# Redesigning an antibody Fv against a CRM domain-containing protein

A glutamate on a helix of the target is the centre of this site. The heavy chain surrounds it with lysines, an aromatic ring and an asparagine, while a nearby acidic loop faces the basic tip of CDR-H3. The target is a CRM domain-containing protein, and CRM domains are known as RNA-binding modules. The binder is an antibody Fv, one VH paired with one VL. Every structure here is a computer model, and the effect of each sequence change is inferred from how well a structure prediction model rates the interface; nothing is measured.

Target sequence: MSDLTSKQRAHLRGLAHPLKPTVHIGKEGVTDAAVDNLLETLAGSELVKVRVLEAAPQSAKATAHALAAKVADAVVIQVMGRNVTLYRPDPDEPEIRLPR

Starting Fv, VH then VL: VH: EVKLHQSGAELVNPGASVKISCKAPGYTITGTKIEWVKQRPGHGLEWIGEIFPEIGKANYNEKFKDKATFTADTSSNTAYMQLSSLTSDDSAVYYCAKKRIRYWGQGTTVTVSS VL: DIELTQSPSSMYASLGERVTITCKASQDIGGALNWFQQKPGKSPKTLIYHTDNLADGVPSRFSGSGSGQDYSLIISSLEFEDMGIYYCLQKEIGSATFGGGTKLELK

Backbone model:
């Protein structure tokens, strides 16, 4: 797991606040197809908001942990209601600059 | 500094195939998409498509879906584009690029004899 | 598909002049507009990404602006090494498309 500081997590939460969910987890839960879709979305944006629909078989918190376990180097930044925010920096050249 | 290195120029007969490589020494290709672009004199630049090597998913410009095939070998950190059934219209410089076409390879010239 | 229309298609300018090149998108692209330069026989070199972000190693005389459908590349004071062809491109909406280019020549 990445060792993000409290200041860095707060920065990422601030950046995530205006984001709209671009990945949805529904009644089938965390499938391989859902993980692939999340990976492709993270390749386009280091910070992604996931909506866990009411039909999902697991809670937003459990869903967040399941997704992070299946996506290498992804970090759960926030779980707020049914929204999960994940961060995955570009391994070679991160775009989001983290505060010290 | 990101540097993309492409395989060398190709002189080929009509009807043949060619496979162009794209490598990013010192960088991983698994966390990014690799884009492919065609440039012909007088015809500008055209996006051929992209591959996301981490999951092996390719997206093609409809114009090129029957012409180009993308593959990647994550163990060698290399992406490939194969062009099939070559005609003179396929004579061009081909580029790979990454990070939403922010970083460019040096280009690979393909010449199809008429 | 999103069309990008560059203006002018070619131009002449003197050293030290301010140069402006425009790119108009057929629909709102939300600032997902890059500019790159290509010199004869060379690969493209990105100047500006996402409207107004200067790429590493690019001189500060280059800048970008715009929103919605209308975007500009500005060279504040033309240098000899700035001659070449300039392109806009967008890559946000499912594919990439390129402007037709602007050839910049020394007067």
């Amino acid at each position: 797991m990445s060792d993000l500081t409290s200041k860095q997590r707060a920065h990422l939460r601030g950046l995530a606040h205006p984001l709209k969910p671009t990945v949805h987890i529904g009644k089938e839960g965390v499938t391989d197809a859902a993980v692939d879709n999340l990976l492709e979305t993270l390749a386009g944006s280091e910070l992604v908001k996931v909506r866990v629909l009411e039909a999902a078989p697991q809670s937003a918190k459990a869903t967040a942990h399941a997704l992070a376990a299946k996506v290498a180097d992804a970090v759960v930044i926030q779980v707020m209601g049914r929204n999960v925010t994940l961060y995955r920096p570009d391994p070679d050249e991160p775009e989001i600059r983290l505060p010290r | 500094e990101v540097k993309l290195h492409q395989s060398g120029a190709e002189l080929v007969n009509p009807g043949a195939s060619v496979k162009i490589s794209c490598k990013a020494p010192g960088y991983t290709i698994t966390g990014t998409k690799i884009e492919w672009v065609k440039q012909r004199p007088g015809h500008g630049l055209e996006w051929i498509g992209e591959i996301f090597p981490e999951i092996g998913k390719a997206n093609y410009n409809e114009k090129f879906k029957d012409k180009a095939t993308f593959t990647a070998d994550t163990s060698s950190n290399t992406a490939y584009m194969q062009l099939s059934s070559l005609t003179s219209d396929d004579s061009a410089v081909y580029y790979c690029a990454k990070k939403r076409i922010r970083y460019w390879g040096q280009g690979t010239t393909v010449t199809v004899s008429s | 598909d999103i069309e990008l229309t560059q203006s002018p298609s070619s131009m002449y300018a003197s050293l030290g002049e301010r140069v402006t090149i425009t790119c108009k998108a057929s629909q709102d692209i939300g600032g997902a507009l890059n500019w790159f330069q290509q010199k004869p026989g060379k690969s493209p070199k990105t100047l500006i990404y996402h409207t107004d972000n200067l790429a590493d190693g690019v001189p500060s005389r280059f800048s970008g602006s715009g929103s919605g459908q209308d975007y500009s590349l500005i060279i504040s004071s033309l240098e000899f090494e700035d001659m070449g062809i300039y392109y806009c491109l967008q890559k946000e909406i499912g594919s990439a498309t390129f402007g037709g280019g602007t050839k910049l020549e020394l007067k």

Binder residues carry the prefix H: or L:, and residues without a prefix belong to the target. Numbering runs sequentially along each chain, not by an antibody scheme.

The central glutamate is Glu40. In the starting model, H:Lys33 and H:Lys57 form salt bridges with it, H:Asn59 hydrogen-bonds to it, and H:Phe52 packs over it, Leu39 and Ala43. H:Glu50 lies close by with the same negative charge. On the loop, H:Lys99, H:Arg100 and H:Arg102 pair with acidic residues among Asp90, Glu93 and Glu95. H:Glu54 pairs with Arg88. The light chain contributes little, and L:Asp56 sits near Glu93, like charge beside like.

Each variant below is built on the current lead, which at first is the starting Fv.

1. The first variant carries H:I55R in CDR-H2. H:Ile55 packs on Asp36 and Leu39, at the edge of the helix. Under the H:I55R variant, interaction with the target is predicted to be strongly disfavoured, and the starting Fv remains the current lead. The model no longer places H:Arg55 with any confidence. A likely reason is that a long, charged side chain is a poor substitute for a compact nonpolar one beside Leu39.

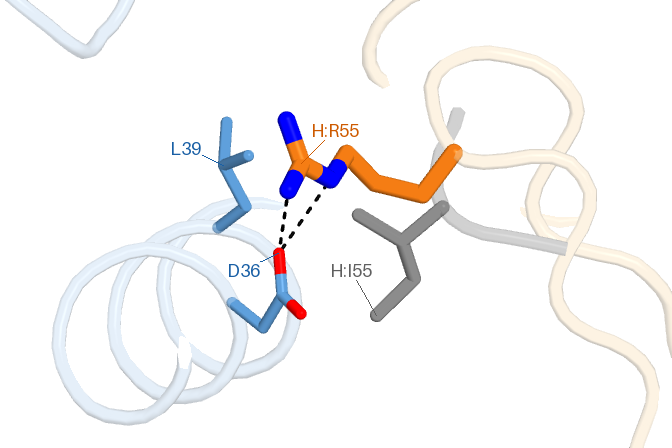
H:I55R in CDR-H2, with the old side chain gray, the new one orange, and target residues Asp36 and Leu39 blue. Only one of the repeated predictions is pictured each time, with dashes for its possible hydrogen bonds; the description keeps to bonds found in a majority of the models.

2. The next substitution is H:G31Y in CDR-H1. H:Gly31 has no side chain and only grazes Ala43. One would expect the H:G31Y variant, compared with the current lead, to bind the target more tightly, and on that prediction it becomes the current lead. H:Tyr31 now packs on Arg88 and Pro91. The gain probably comes from the broad aromatic surface that glycine cannot offer.

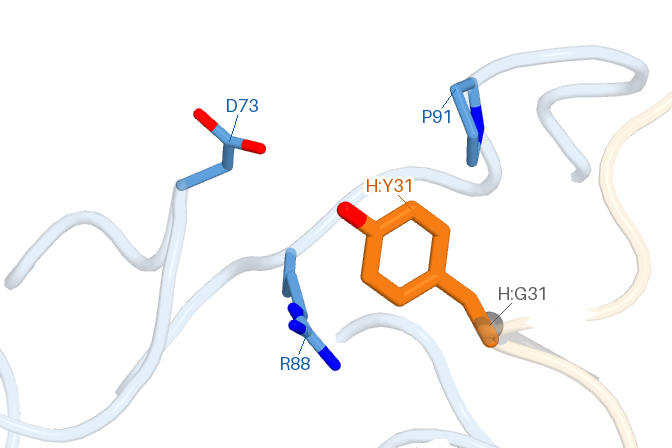
H:G31Y in CDR-H1, shown with target residues Asp73, Arg88 and Pro91.

3. H:R100M changes CDR-H3. In the current lead, the side chain of H:Arg100 hydrogen-bonds to the backbone of Gly44. Predicted standing of H:R100M against the current lead: underperforms it. The current lead is kept. H:Met100 makes only slight contact with Gly44, and the hydrogen bond is gone. An uncharged, nonpolar side chain may suit this position less well, although the contacts do not prove it.

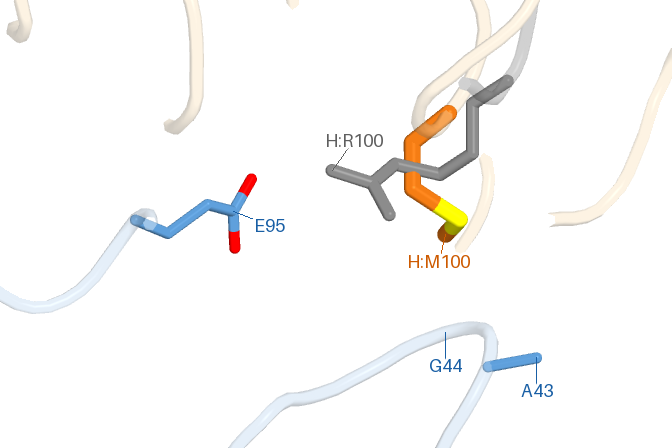
H:R100M in CDR-H3, shown with target residues Ala43, Gly44 and Glu95.

4. H:K99R exchanges one basic residue for another in CDR-H3. H:Lys99 forms salt bridges with Asp90 and Glu95, packs on Glu95, and hydrogen-bonds through its side chain to the backbone of Glu93. Under the H:K99R variant, interaction with the target is predicted to be essentially unaffected, so the substitution is not carried forward. H:Arg99 repeats all of these contacts, and the neighbouring H:Arg100 gains a salt bridge with Glu95. Keeping the positive charge next to the acidic loop probably explains the near-equivalence.

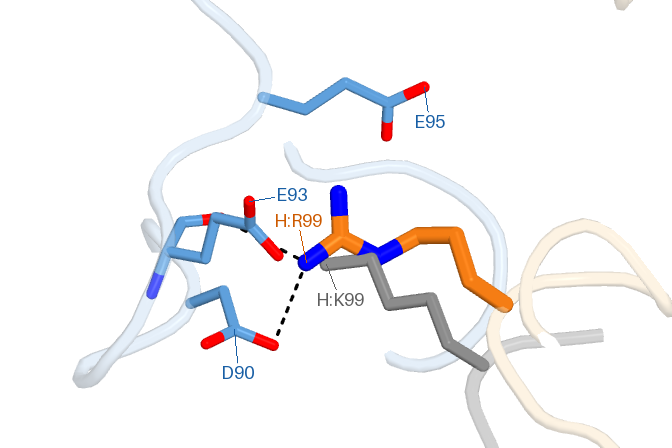
H:K99R in CDR-H3, shown with target residues Asp90, Glu93 and Glu95.

5. The set H:K33Y/F52I/K99R alters all three heavy-chain CDRs. H:Lys33 packs on and pairs with Glu40, H:Phe52 packs on Leu39, Glu40 and Ala43, and H:Lys99 holds the acidic loop as before. One would expect this variant, compared with the current lead, to bind the target about as tightly, and the current lead stays. H:Tyr33 hydrogen-bonds to the backbone of Glu40 and packs on Ala43 and Gly44. H:Ile52 keeps Glu40 and Ala43 but loses Leu39, while H:Arg99 pairs with Glu93 and Glu95. H:Tyr31 gains a hydrogen bond to Asp73, and H:Asn59 loses its bond to Glu40. These gains and losses may offset one another, but the set does not show what each substitution contributes.

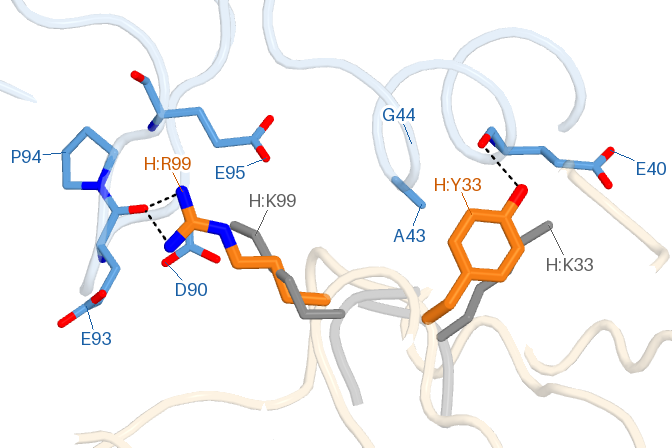
H:K99R and H:K33Y, shown with target residues including Glu40, Ala43, Gly44, Glu93 and Glu95.

6. H:K33R tests the other common basic residue in CDR-H1, where H:Lys33 packs on Glu40 and forms a salt bridge with it. Predicted standing of H:K33R against the current lead: underperforms it. H:Lys33 is retained. H:Arg33 touches Ala43 and Gly44 only lightly and makes no salt bridge with Glu40. H:Phe52 also loses Leu39, though H:Ile55 now reaches Glu40. The bulkier arginine probably fits less well here, so matching the charge is not enough.

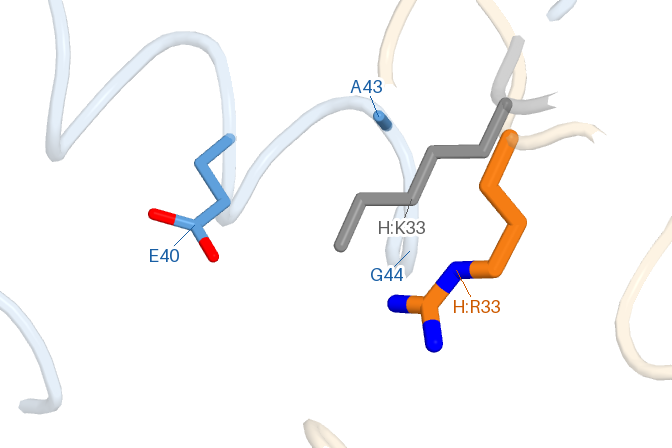
H:K33R in CDR-H1, shown with target residues Glu40, Ala43 and Gly44.

7. The set H:K33F/F52I/K99R differs from the earlier triple variant at one residue, with phenylalanine in place of tyrosine at H:33. The residues it replaces are again H:Lys33 and H:Phe52 around Glu40 and H:Lys99 on the acidic loop. Under this variant, interaction with the target is predicted to be favoured, and all three substitutions enter the current lead. H:Phe33 packs on Glu40, Ala43 and Gly44, and H:Ile52 packs on Glu40 and Ala43. H:Arg99 pairs with Asp90, packs on Glu93 and Glu95, and keeps its bond to the Glu93 backbone. The comparison suggests that a wholly nonpolar ring suits H:33 better than one with a hydroxyl, but the gain over lysine belongs to the set as a whole.

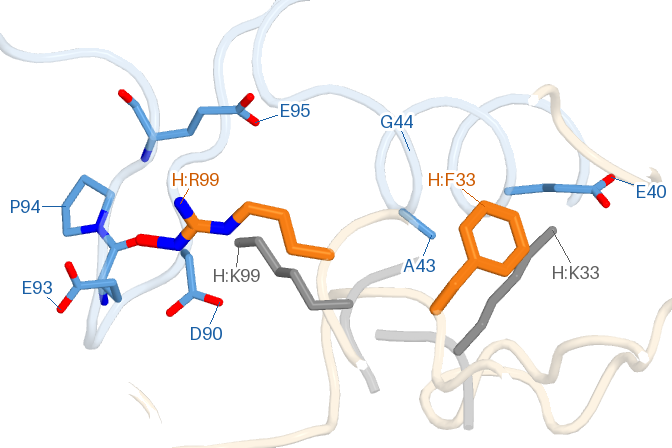
H:K99R and H:K33F, shown with target residues including Glu40, Ala43, Gly44, Asp90 and Glu93.

8. H:T32G removes a small side chain from CDR-H1. H:Thr32 makes only glancing contact with Ala43 and Asp90. One would expect the H:T32G variant, compared with the current lead, to bind the target about as tightly, and H:Thr32 stays. H:Gly32 still brushes Ala43 but no longer reaches Asp90. The side chain probably matters little because it does so little at the interface.

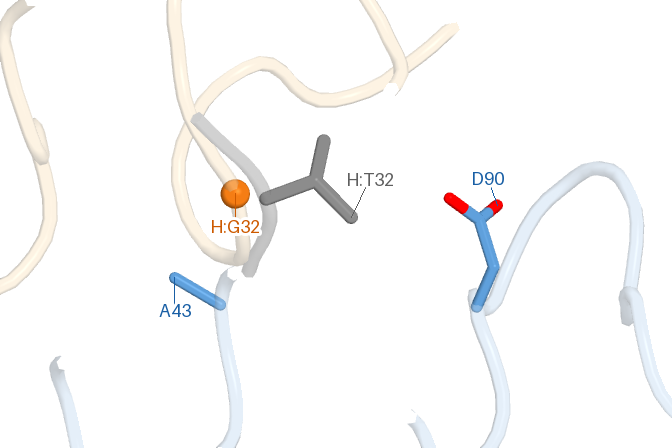
H:T32G in CDR-H1, shown with target residues Ala43 and Asp90.

9. The set H:G26S/E54M/R99E spans three CDRs. H:Gly26 lies lightly against Asp92, H:Glu54 packs on Leu39 and pairs with Arg88, and H:Arg99 pairs with Asp90 while gripping Glu93 and Glu95. Predicted standing of this set against the current lead: underperforms it by a wide margin. None of the three is adopted. The model gives no reliable placement for any of the new side chains. Putting a negative charge at H:99 beside an acidic loop is a plausible cause, but the set does not isolate it.

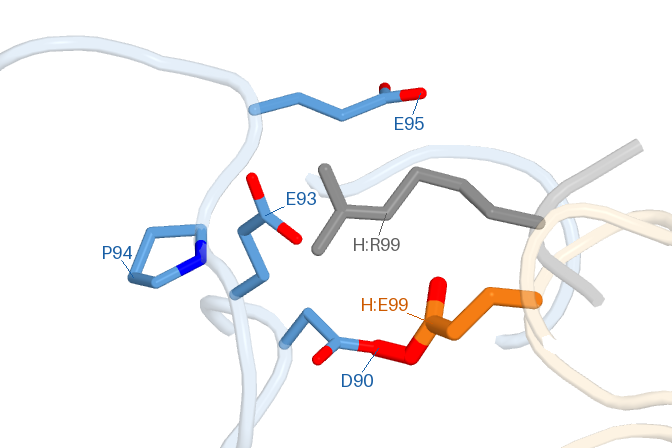
H:R99E in CDR-H3, shown with target residues Asp90, Glu93, Pro94 and Glu95.

10. H:R100E reverses the charge at a CDR-H3 position whose arginine hydrogen-bonds to the backbone of Gly44. Under the H:R100E variant, interaction with the target is predicted to be largely unaffected, and H:Arg100 is kept. H:Glu100 packs on Gly44 without the hydrogen bond, and H:Arg99 loses its packing on Glu95. Methionine also lacks that bond and fares worse, in an earlier background, so losing the bond does not settle the outcome. A charged side chain of either sign may simply be easier to accommodate here than a nonpolar one.

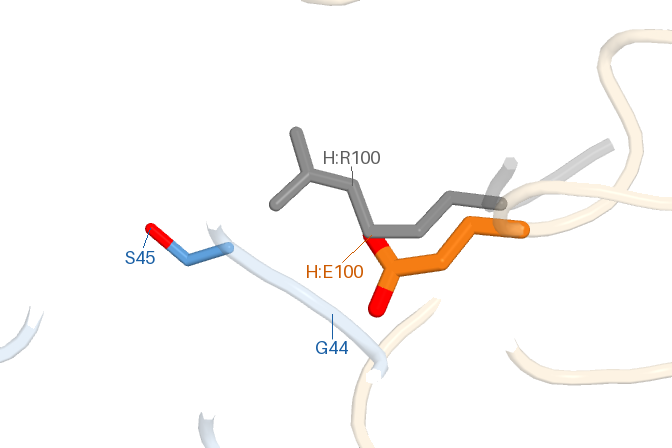
H:R100E in CDR-H3, shown with target residues Gly44 and Ser45.

11. H:I52V trims one carbon from a CDR-H2 side chain that packs on Glu40 and Ala43. One would expect the H:I52V variant, compared with the current lead, to bind the target more tightly, and valine is carried forward. H:Val52 packs on the same two residues, so the contacts do not explain the gain. A slightly easier fit for the smaller side chain is possible.

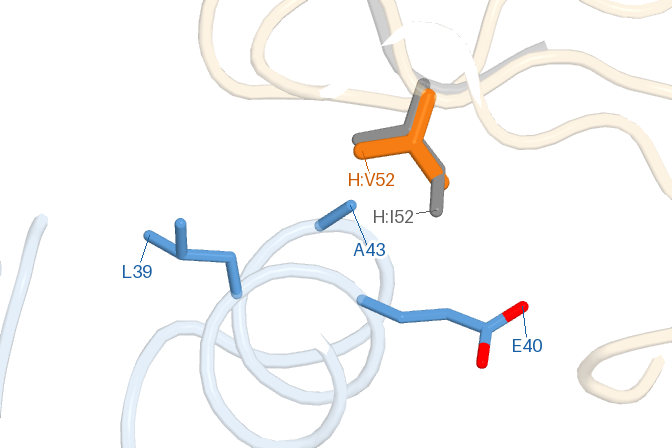
H:I52V in CDR-H2, shown with target residues Leu39, Glu40 and Ala43.

12. The set H:Y31S/V52L/E54Y changes CDR-H1 and CDR-H2. H:Tyr31 hydrogen-bonds to Asp73 and packs on it, Arg88 and Pro91. H:Val52 packs on Glu40 and Ala43, and H:Glu54 packs on Leu39 and pairs with Arg88. Predicted standing of this set against the current lead: underperforms it by far. The current lead is unchanged. H:Ser31 retains only faint contacts, H:Leu52 keeps its two partners, and H:Tyr54 keeps Leu39 but not the salt bridge. Loss of the aromatic ring and of the Arg88 pairing may both contribute, in proportions the set cannot reveal.

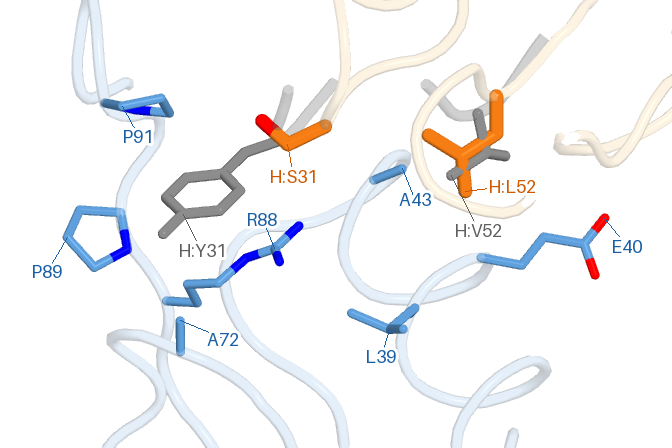
H:Y31S and H:V52L, shown with target residues including Glu40, Ala43, Arg88 and Pro91.

13. H:F33Y adds a single hydroxyl to the ring in CDR-H1 that packs on Glu40, Ala43 and Gly44. Under the H:F33Y variant, interaction with the target is predicted to be disfavoured, and phenylalanine stays. H:Tyr33 keeps all the packing and gains a hydrogen bond to the backbone of Glu40, while H:Arg99 gains a salt bridge with Glu93. The polar hydroxyl probably costs more in this packed spot than its new bond returns.

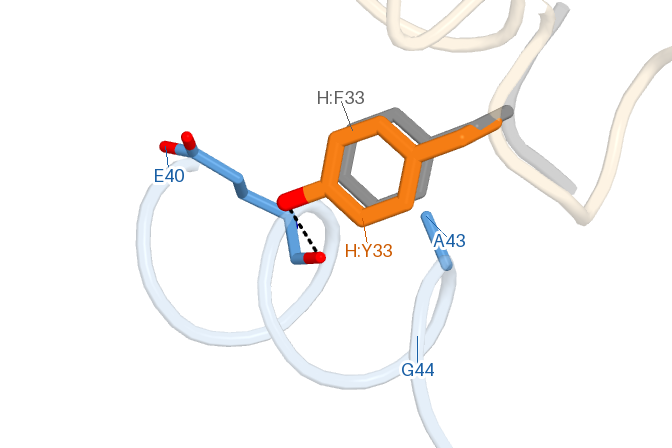
H:F33Y in CDR-H1, shown with target residues Glu40, Ala43 and Gly44.

14. The set H:Y27F/H:N59A/L:D56E touches both chains. H:Tyr27 packs on Asp92, H:Asn59 hydrogen-bonds to Glu40, and L:Asp56 lies near the like-charged Glu93. One would expect this variant, compared with the current lead, to bind the target more weakly, and none of its substitutions is kept. H:Phe27 still packs on Asp92, and L:Glu56 gains a salt bridge with Arg97, but H:Ala59 has no lasting contact. Losing the polar link to Glu40 is a reasonable suspect, though not an isolated one.

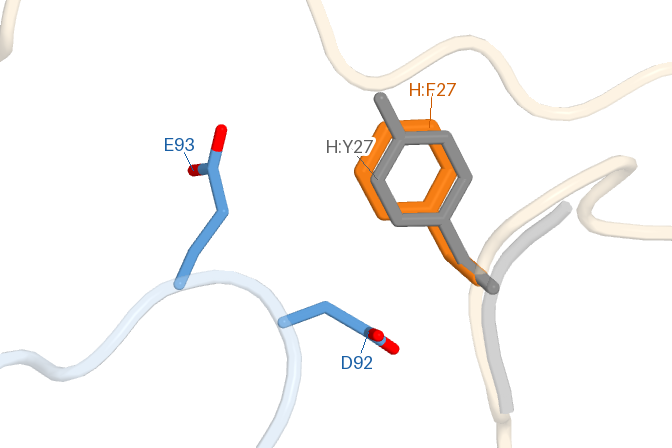
H:Y27F in CDR-H1, shown with target residues Asp92 and Glu93.

15. H:Y27F now stands alone, replacing the CDR-H1 tyrosine that packs on Asp92. Predicted standing of H:Y27F against the current lead: matches it. The tyrosine is kept. H:Phe27 packs on Asp92 just as before, so the hydroxyl seems dispensable. The weakness of the preceding set therefore probably lies in H:N59A, L:D56E or their combination.

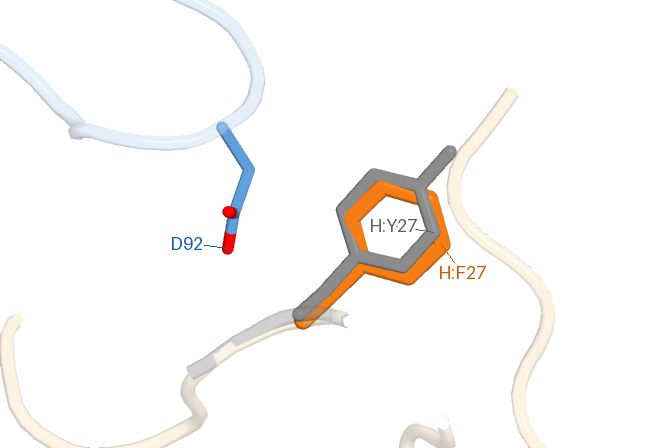
H:Y27F in CDR-H1, shown with target residue Asp92.

The overall best is the variant that carries H:G31Y/K33F/F52V/K99R relative to the starting Fv, and it is predicted to bind far better than that start.

Final Fv, VH then VL: VH: EVKLHQSGAELVNPGASVKISCKAPGYTITYTFIEWVKQRPGHGLEWIGEIVPEIGKANYNEKFKDKATFTADTSSNTAYMQLSSLTSDDSAVYYCAKRRIRYWGQGTTVTVSS VL: DIELTQSPSSMYASLGERVTITCKASQDIGGALNWFQQKPGKSPKTLIYHTDNLADGVPSRFSGSGSGQDYSLIISSLEFEDMGIYYCLQKEIGSATFGGGTKLELK

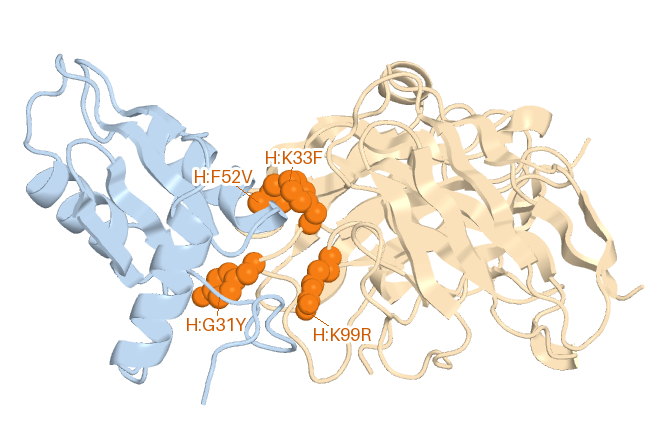
The whole final complex, with the target pale blue, the binder pale orange, and the side chains that differ from the start as orange spheres.

What, then, does this target want from a binder? Around Glu40, Ala43 and Gly44, the predictions favor a nonpolar aromatic ring at H:33, with phenylalanine ahead of tyrosine, and a small branched side chain at H:52, with valine ahead of isoleucine. Arginine at H:33 is best avoided. H:55 should stay nonpolar against Leu39, since arginine there is predicted to be very costly. Tyrosine at H:31 is favored over glycine for its reach to Arg88 and Pro91.

Facing the acidic loop, H:99 should be basic, and lysine and arginine look interchangeable there. Glutamate at H:99 appears only within a failing set, so the warning against it rests partly on charge. H:100 accepts arginine or glutamate but seems less suited to methionine. H:27 and H:32 tolerate the changes tried singly. Keeping H:Glu54 opposite Arg88 and H:Asn59 beside Glu40 is prudent rather than proven, because their replacements were tested only in company. The broader lesson is that an added hydrogen bond or salt bridge does not guarantee a better prediction: fit and polarity at each position count as well.